Researcher: The target is the co-chaperone DjlA N-terminal domain-containing protein from Alkalilimnicola ehrlichii: MKQALLDKFGLSVEEAQELQALAEQEAEQAVSDYDFVSLINSHFEQAQKVRIIEKLWRVAYADRNLDKHQEHYVRRIAELLHVDHKDYIATKLRVQAELG

The starting design is an 86-residue minibinder: MSEIEKIFEKFSKKDLEKLLKKLVKEMAKRAGMPAPDAEAVADFLKKQSPEFMREFARGLIVELASEENGGDTYILVYAFIESLKN

This is the structural model for those sequences.
Amino acid sequence: MKQALLDKFGLSVEEAQELQALAEQEAEQAVSDYDFVSLINSHFEQAQKVRIIEKLWRVAYADRNLDKHQEHYVRRIAELLHVDHKDYIATKLRVQAELG
Amino acid sequence: MSEIEKIFEKFSKKDLEKLLKKLVKEMAKRAGMPAPDAEAVADFLKKQSPEFMREFARGLIVELASEENGGDTYILVYAFIESLKN
């Protein structure tokens, strides 16, 4: 990570080291899923969130068939994004029907 | 605004796009998963404000600094990018 920042973006060694240290500090203090969920919540509306959940189902289903860990992850993300339960169920059923 | 995002304020939108493409690719590699199509990433990023892009870059850098492989997080990032395709 640090070397790529130095090579591509004109950061000094000191700036790249500072960026790496700040990132490590934040990683120790935060759960990364919350950061992306917060980003989505602050920038996108319900319709876009529903599309994100649909794509999560497509990835989860197509990659390994739907297992319990992937289903729990999609459910957790939907809860954190405040996707209505009816929309959560609808996206699951749609993807199952399309891939099944 | 985080201190990381302040560092990114000096980046142009084009530079942020280049950084984000690289960070997504590094996340995919660490997760052992295919990267999203480069055109899909570019199309996604064109639609975003620089403020969003700095926040996104911060999130990716923080995730890459963690000791976790980031498989579940990468799936979310992948789905997020793909949801704006078409």
């Amino acid at each position: 990570m640090k070397q790529a920042l130095l090579d591509k973006f004109g950061l000094s060694v000191e700036e790249a080291q500072e960026l790496q240290a700040l990132a490590e500090q934040e990683a120790e203090q935060a759960v990364s899923d919350y950061d992306f969920v917060s980003l989505i919540n602050s920038h996108f509306e319900q319709a876009q969130k529903v599309r994100i959940i649909e794509k999560l189902w497509r990835v989860a289903y197509a990659d390994r068939n739907l297992d319990k860990h992937q289903e729990h992850y999609v459910r957790r993300i939907a809860e954190l994004l405040h996707v209505d339960h009816k929309d959560y169920i609808a996206t699951k059923l749609r993807v199952q029907a399309e891939l099944g | 605004m985080s201190e990381i995002e302040k560092i990114f304020e000096k980046f142009s939108k084009k530079d942020l796009e280049k950084l984000l493409k690289k960070l997504v690719k590094e996340m995919a590699k660490r997760a052992g998963m295919p990267a999203p199509d480069a055109e899909a990433v570019a199309d996604f990023l064109k639609k975003q404000s620089p403020e969003f892009m700095r926040e996104f870059a911060r999130g990716l850098i923080v995730e890459l600094a963690s000791e976790e492989n980031g498989g579940d997080t990468y799936i979310l990032v992948y789905a997020f990018i793909e949801s704006l395709k078409n």

Where does it sit?

Modeller: Binder helices 1 and 2 meet the target around F9, L11 and L19. Helix 4 runs past target A23, E26, D35 and L39, and helix 5 lies along target F36, I40, I52 and V59. All structures and outcomes here are computed estimates, not measurements. Each step edits the parent, the best design so far, and is compared with it.

Researcher: Does binding survive T73W, A79W and E82D intact?

Modeller: No, predicted binding weakens sharply, and the complex cannot be placed reliably. In the parent, binder T73 hydrogen-bonds to target D33, while A79 and E82 lie against target K55. Two tryptophans may overcrowd this face of helix 5. The parent stays.

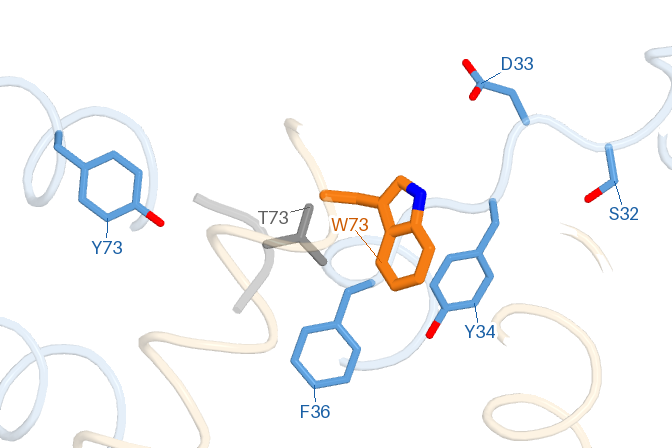
T73W near target D33, F36 and Y73, with the old side chain gray, the new one orange and target residues blue. Only one of the repeated predictions is pictured each time, with dashes for its possible hydrogen bonds; the text goes by what most predictions agree on, which may be fewer bonds.

Researcher: F52K with I61L: good idea or bad?

Modeller: Bad, by prediction; binding drops steeply. Binder F52 covers target L39, H43 and F44, whereas lysine reaches only H43, and neighbouring E55 loses its hydrogen bond to that histidine. Leucine 61 trades target L19 for A23. Uncovering a hydrophobic patch plausibly costs, though the two edits cannot be separated.

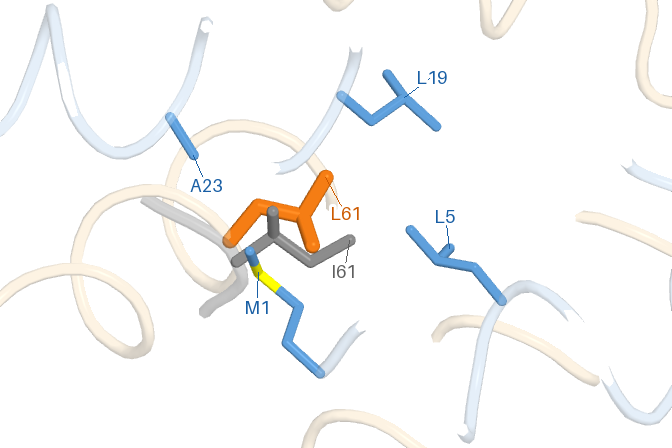
I61L with target M1, L19 and A23.

Researcher: How does predicted affinity change with F8K, A65Q and L84N?

Modeller: It falls a long way, leaving no dependable binding arrangement. Binder F8 normally rests on target L19, A65 on A23 and E24, and L84 on Q48. All three become polar or charged, which probably suits this packing poorly.

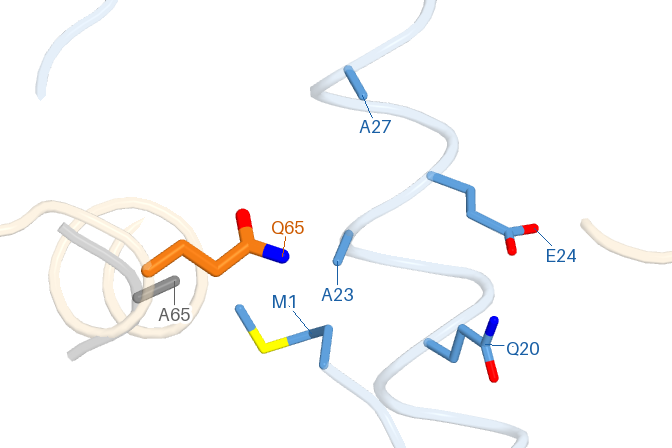
A65Q with target Q20, A23, E24 and A27.

Researcher: Does binding withstand I61R, F80H and L84F?

Modeller: No, it is predicted to be far weaker, with the binder's position uncertain. Parent I61 touches target M1 and L19, F80 sits among I40, F44 and I52, and L84 meets Q48. Arginine and histidine bring polar groups to greasy surfaces, a likely penalty.

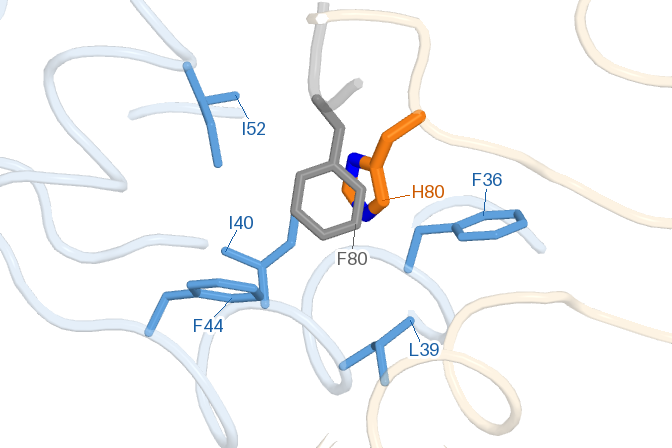
F80H, laid onto the parent's pose, with target F36, I40, F44 and I52.

Researcher: Are E3Y, F52R and D72I a good idea?

Modeller: A bad one in the prediction: binding drops heavily and no trustworthy pose emerges. The edits alter binder E3's contact with target L22 and D72's with target Y73. They also put a positive charge at binder 52 again, which may be ill suited to target L39 and F44.

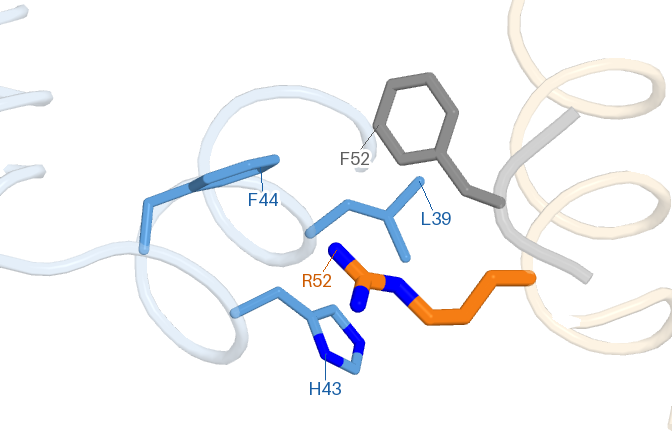
F52R with target L39, H43 and F44.

Researcher: Describe the predicted effect of V62P and Y78Q.

Modeller: Affinity falls drastically, and the docking becomes uncertain. Binder V62 lies against target E26 and A27, and Y78 against V59. Proline lacks the backbone NH that a helix uses, so it may distort helix 4, while glutamine offers V59 less nonpolar surface.

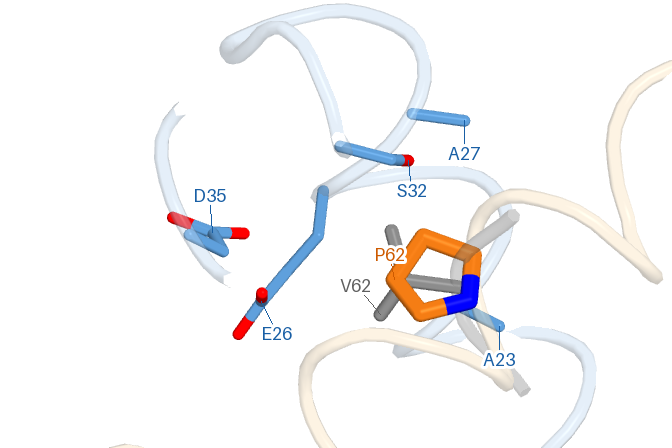
V62P with target A23, E26 and A27.

Researcher: Does binding hold up under F8K, I61A and L76E?

Modeller: No, predicted binding is much weaker, again without a reliable complex. Binder F8 and I61 both cover target L19, and L76 meets target I77. Stripping that cover while putting an acid against isoleucine could harm two regions at once.

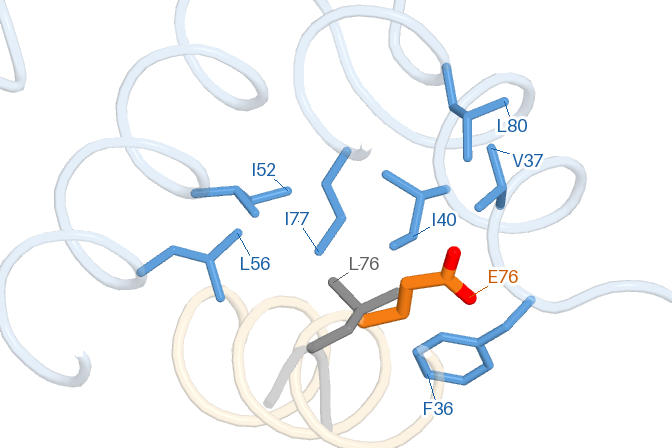
L76E with target F36, I40, L56 and I77.

Researcher: F8L with F11M: good or bad for binding?

Modeller: Neither, really; predicted binding holds about steady. Binder L8 only grazes target L19, M11 keeps the phenylalanine's contacts with target F9 and L11, and binder D15 now meets F9. Aromatic rings seem dispensable here when the replacements stay hydrophobic. With no clear gain, the parent stays.

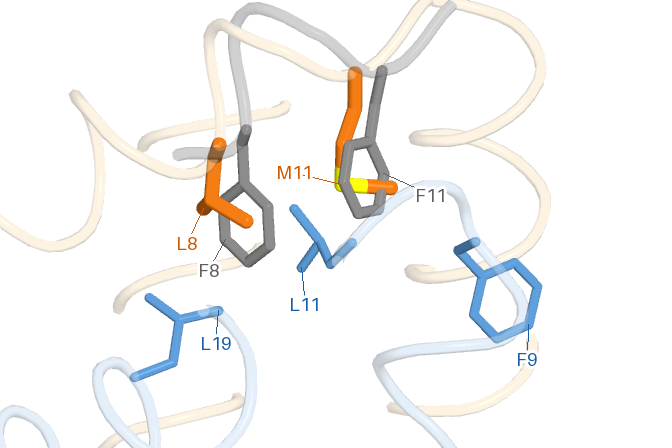
F8L and F11M with target F9, L11 and L19.

Researcher: What happens to predicted affinity with L64V and E82Y?

Modeller: It falls sharply. Binder 64 goes from brushing target M1 to touching F9, while tyrosine 82 gives up the glutamate's contact with target K55. Binder L23 and E26 replace F11 and K18 against target F9, and K10 loses its salt bridge to target E15. These mixed changes don't single out a cause.

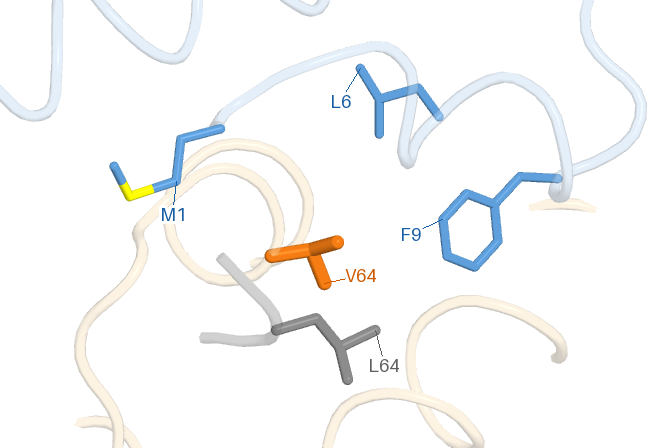
L64V with target M1, L6 and F9.

Researcher: Does binding survive K18M, S66G and A79F?

Modeller: No, it weakens greatly in the prediction. Binder M18 adds target K8 to its F9 contact, and position 66 still just skims A27. Phenylalanine 79 meets target L56 and V59, where alanine meets K55 and L56. Binder I75 leaves target V59 and D72 loses its backbone hydrogen bond to target Y73, suggesting that the ring displaces helix 5.

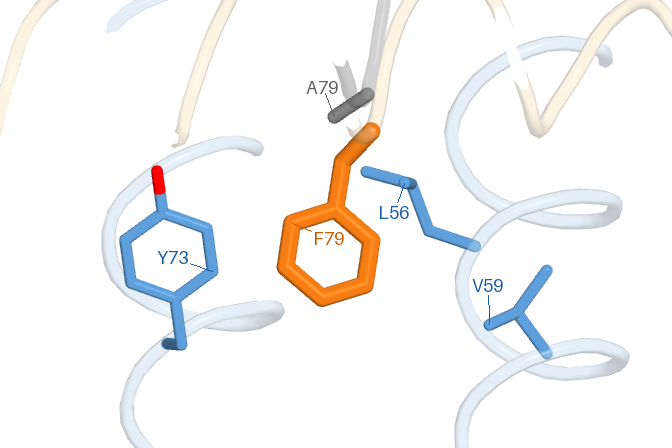
A79F, with the parent binder laid onto the new pose, beside target L56, V59 and Y73.

Researcher: I7F, L19I and T73V: good idea or bad?

Modeller: Good; predicted affinity rises. Binder I7 touches only target L19, but phenylalanine spreads across E15, E18, L19 and L22. Binder I19 loosens its hold on target F9, and V73 rests against D33 without threonine's hydrogen bond. The ring's broader coverage is a plausible source of the gain, though it isn't isolated. All three edits carry forward into the new parent.

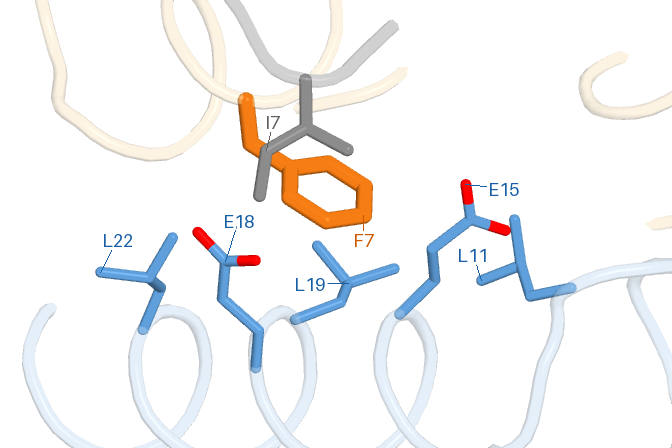
I7F with target E15, E18, L19 and L22.

Researcher: Describe the change in predicted affinity from S66E and L76I.

Modeller: It falls steeply. Binder E66 settles against target A27, which serine only skims, and I76 keeps leucine's partners, target F36, Y73 and I77. Hydrogen bonds from binder S2 to target E26 and from E55 to H43 disappear, but the contacts don't readily explain so large a loss.

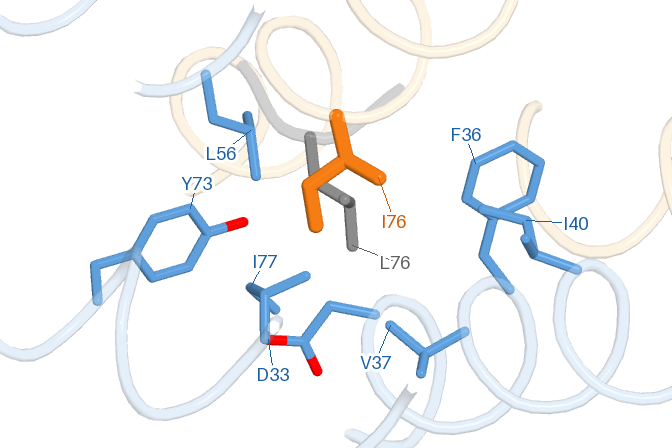
L76I with target F36, Y73 and I77.

Researcher: Does binding come through F52M and D72E intact?

Modeller: No, it is predicted to be far weaker. Binder M52 keeps target L39 and H43 but misses F44. The longer acid at 72 swaps a hydrogen bond to target H69 for a salt bridge to R76, and binder L76 loses target Y73 while gaining I40. Aspartate's shorter reach, the ring at 52, or both may matter.

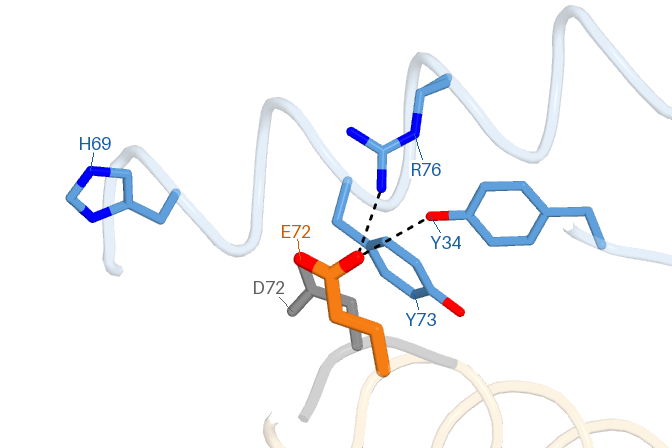
D72E with target H69, Y73 and R76.

Researcher: Are E63L and A65V good or bad for binding?

Modeller: Good, as predicted affinity rises. In this parent, binder E63 hardly reaches target S32 and D35; leucine sits against S32 and removes a negative charge near an acid. Valine 65 extends alanine's contact with target A23 to E24, and binder N69 gains a hydrogen bond to S32. Closer packing and less repulsion may both help. This pair joins the parent.

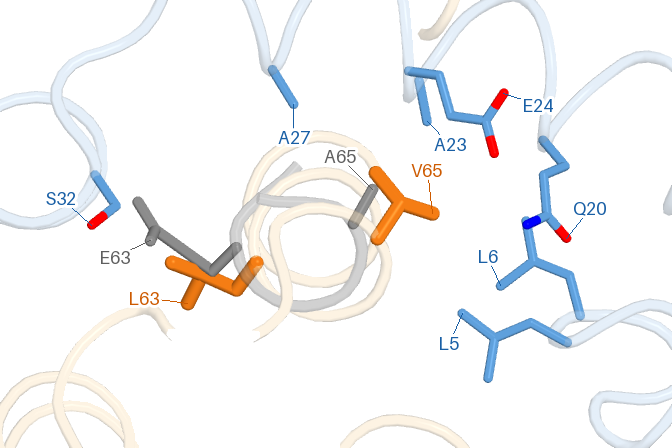
E63L and A65V with target A23, E24 and S32.

Researcher: How does predicted affinity respond to G59L and V62R?

Modeller: It falls. Binder L59 reaches target D35 and F36, where glycine has no lasting contact. R62 gives up valine's contact with target A27 and forms salt bridges to E26 and D35. However, binder R58 loses D35, S2 loses E26 and L63 leaves S32, so the new contacts seem to come at the expense of existing ones.

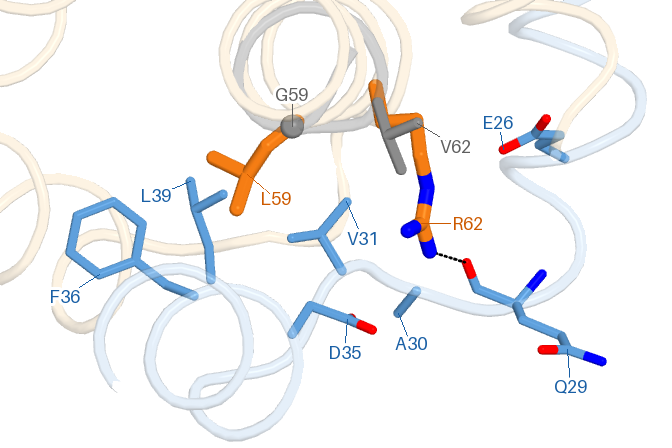
G59L and V62R with target E26, V31, D35 and F36.

Researcher: Does binding survive R58N and L64Y intact?

Modeller: No, predicted binding weakens. Binder R58's salt bridges to target E26 and D35 give way to a hydrogen bond with E26. Tyrosine 64 adds target L5 and L6 to leucine's F9 contact, but binder L63 and N69 both leave S32. The extra packing apparently cannot offset these losses.

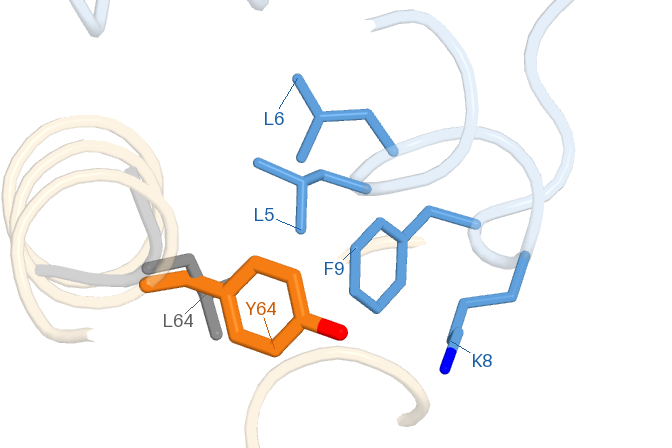
L64Y with target L5, L6 and F9.

Researcher: F11M, F80W and L84Q: good idea or bad?

Modeller: Bad; predicted binding drops a long way. Binder M11 loses target E15 and scarcely meets L11. Tryptophan 80 keeps target I40, F44 and I52 but trades F36 for L39, and position 84 moves from the edge of Q48 to F44. F11M is tolerated alongside F8L in an earlier parent, so suspicion leans toward the bulkier ring or the glutamine.

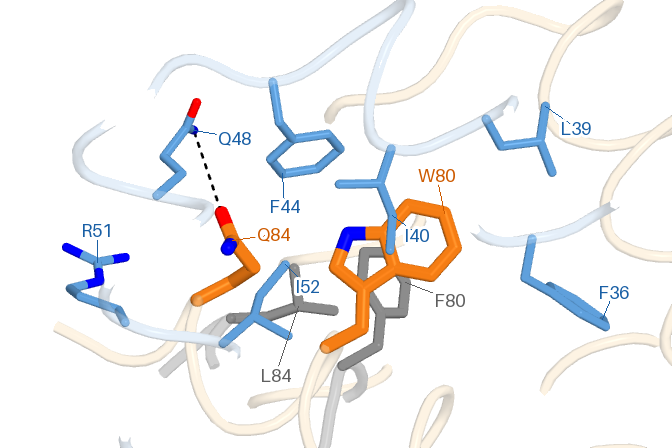
F80W and L84Q with target F36, L39, I40, F44 and I52.

Researcher: Describe the predicted effect of R58S, L64F and E82Y.

Modeller: Affinity falls sharply. Binder S58 has no stable partner, so the salt bridges to target E26 and D35 are gone. F64 adds target M1, A4 and L5 to F9, and Y82 keeps K55. As with asparagine, losing the positive charge at 58 may hurt, though both variants also carry a ring at 64.

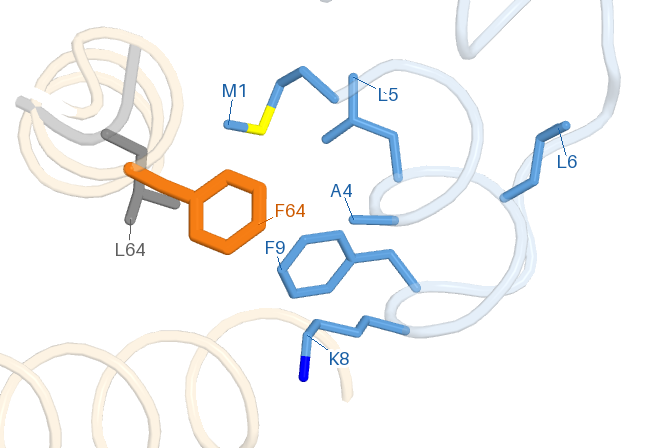
L64F with target M1, A4, L5 and F9.

Researcher: Does binding withstand E3K and V62R?

Modeller: No, it weakens in the prediction. Binder K3 keeps the contact with target L22. R62 again leaves A27 to pair with target E26 and D35, and again binder R58 loses D35, S2 loses E26 and L63 loses S32. The repetition suggests that a second arginine competes for acids already engaged.

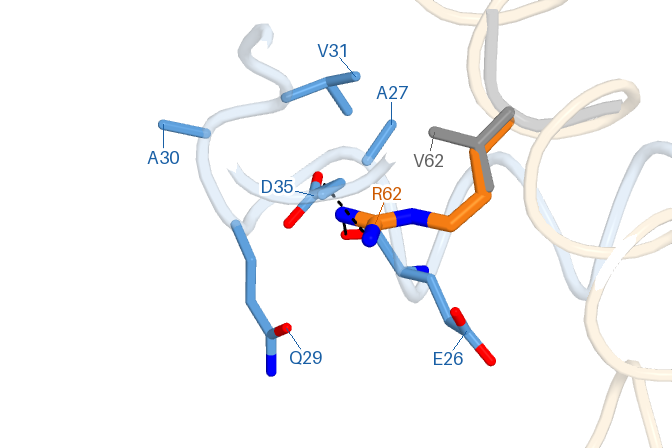
V62R with target E26, A27 and D35.

Researcher: Which design comes out best, and what does this target want?

Modeller: The best predicted binder carries I7F, L19I, T73V, E63L and A65V, and its modelled interface is confident: MSEIEKFFEKFSKKDLEKILKKLVKEMAKRAGMPAPDAEAVADFLKKQSPEFMREFARGLIVLLVSEENGGDVYILVYAFIESLKN

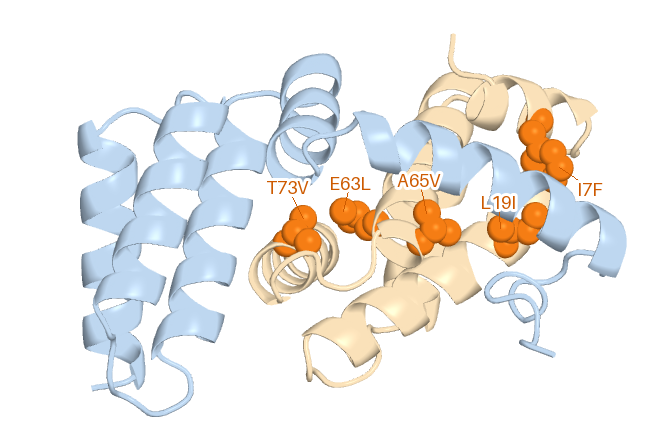
The final complex, with the target pale blue, the binder pale orange and side chains changed from the start as orange spheres.

The predictions favor broad hydrophobic coverage with well-fitted side chains, although grouped edits make each position's role an inference. Binder F7 spreads over target L19 and L22, with nonpolar residues at 8 and 61 also covering L19. Phenylalanines at binder 52 and 80 cover the patch formed by target F36, L39, I40, F44 and I52, supported by F56 and L76. Small residues suit binder 73 and 79, while leucine at 63 and valine at 65 fit against target S32 and A23.

Among polar contacts, the predictions favor one arginine, at binder 58, for target E26 and D35, and aspartate at binder 72 beside target H69 and Y73. They argue against charges on the hydrophobic patches, proline in helix 4, a competing arginine at 62, and larger rings at 79 or 80. An added contact appears most useful when the surrounding interface stays in place.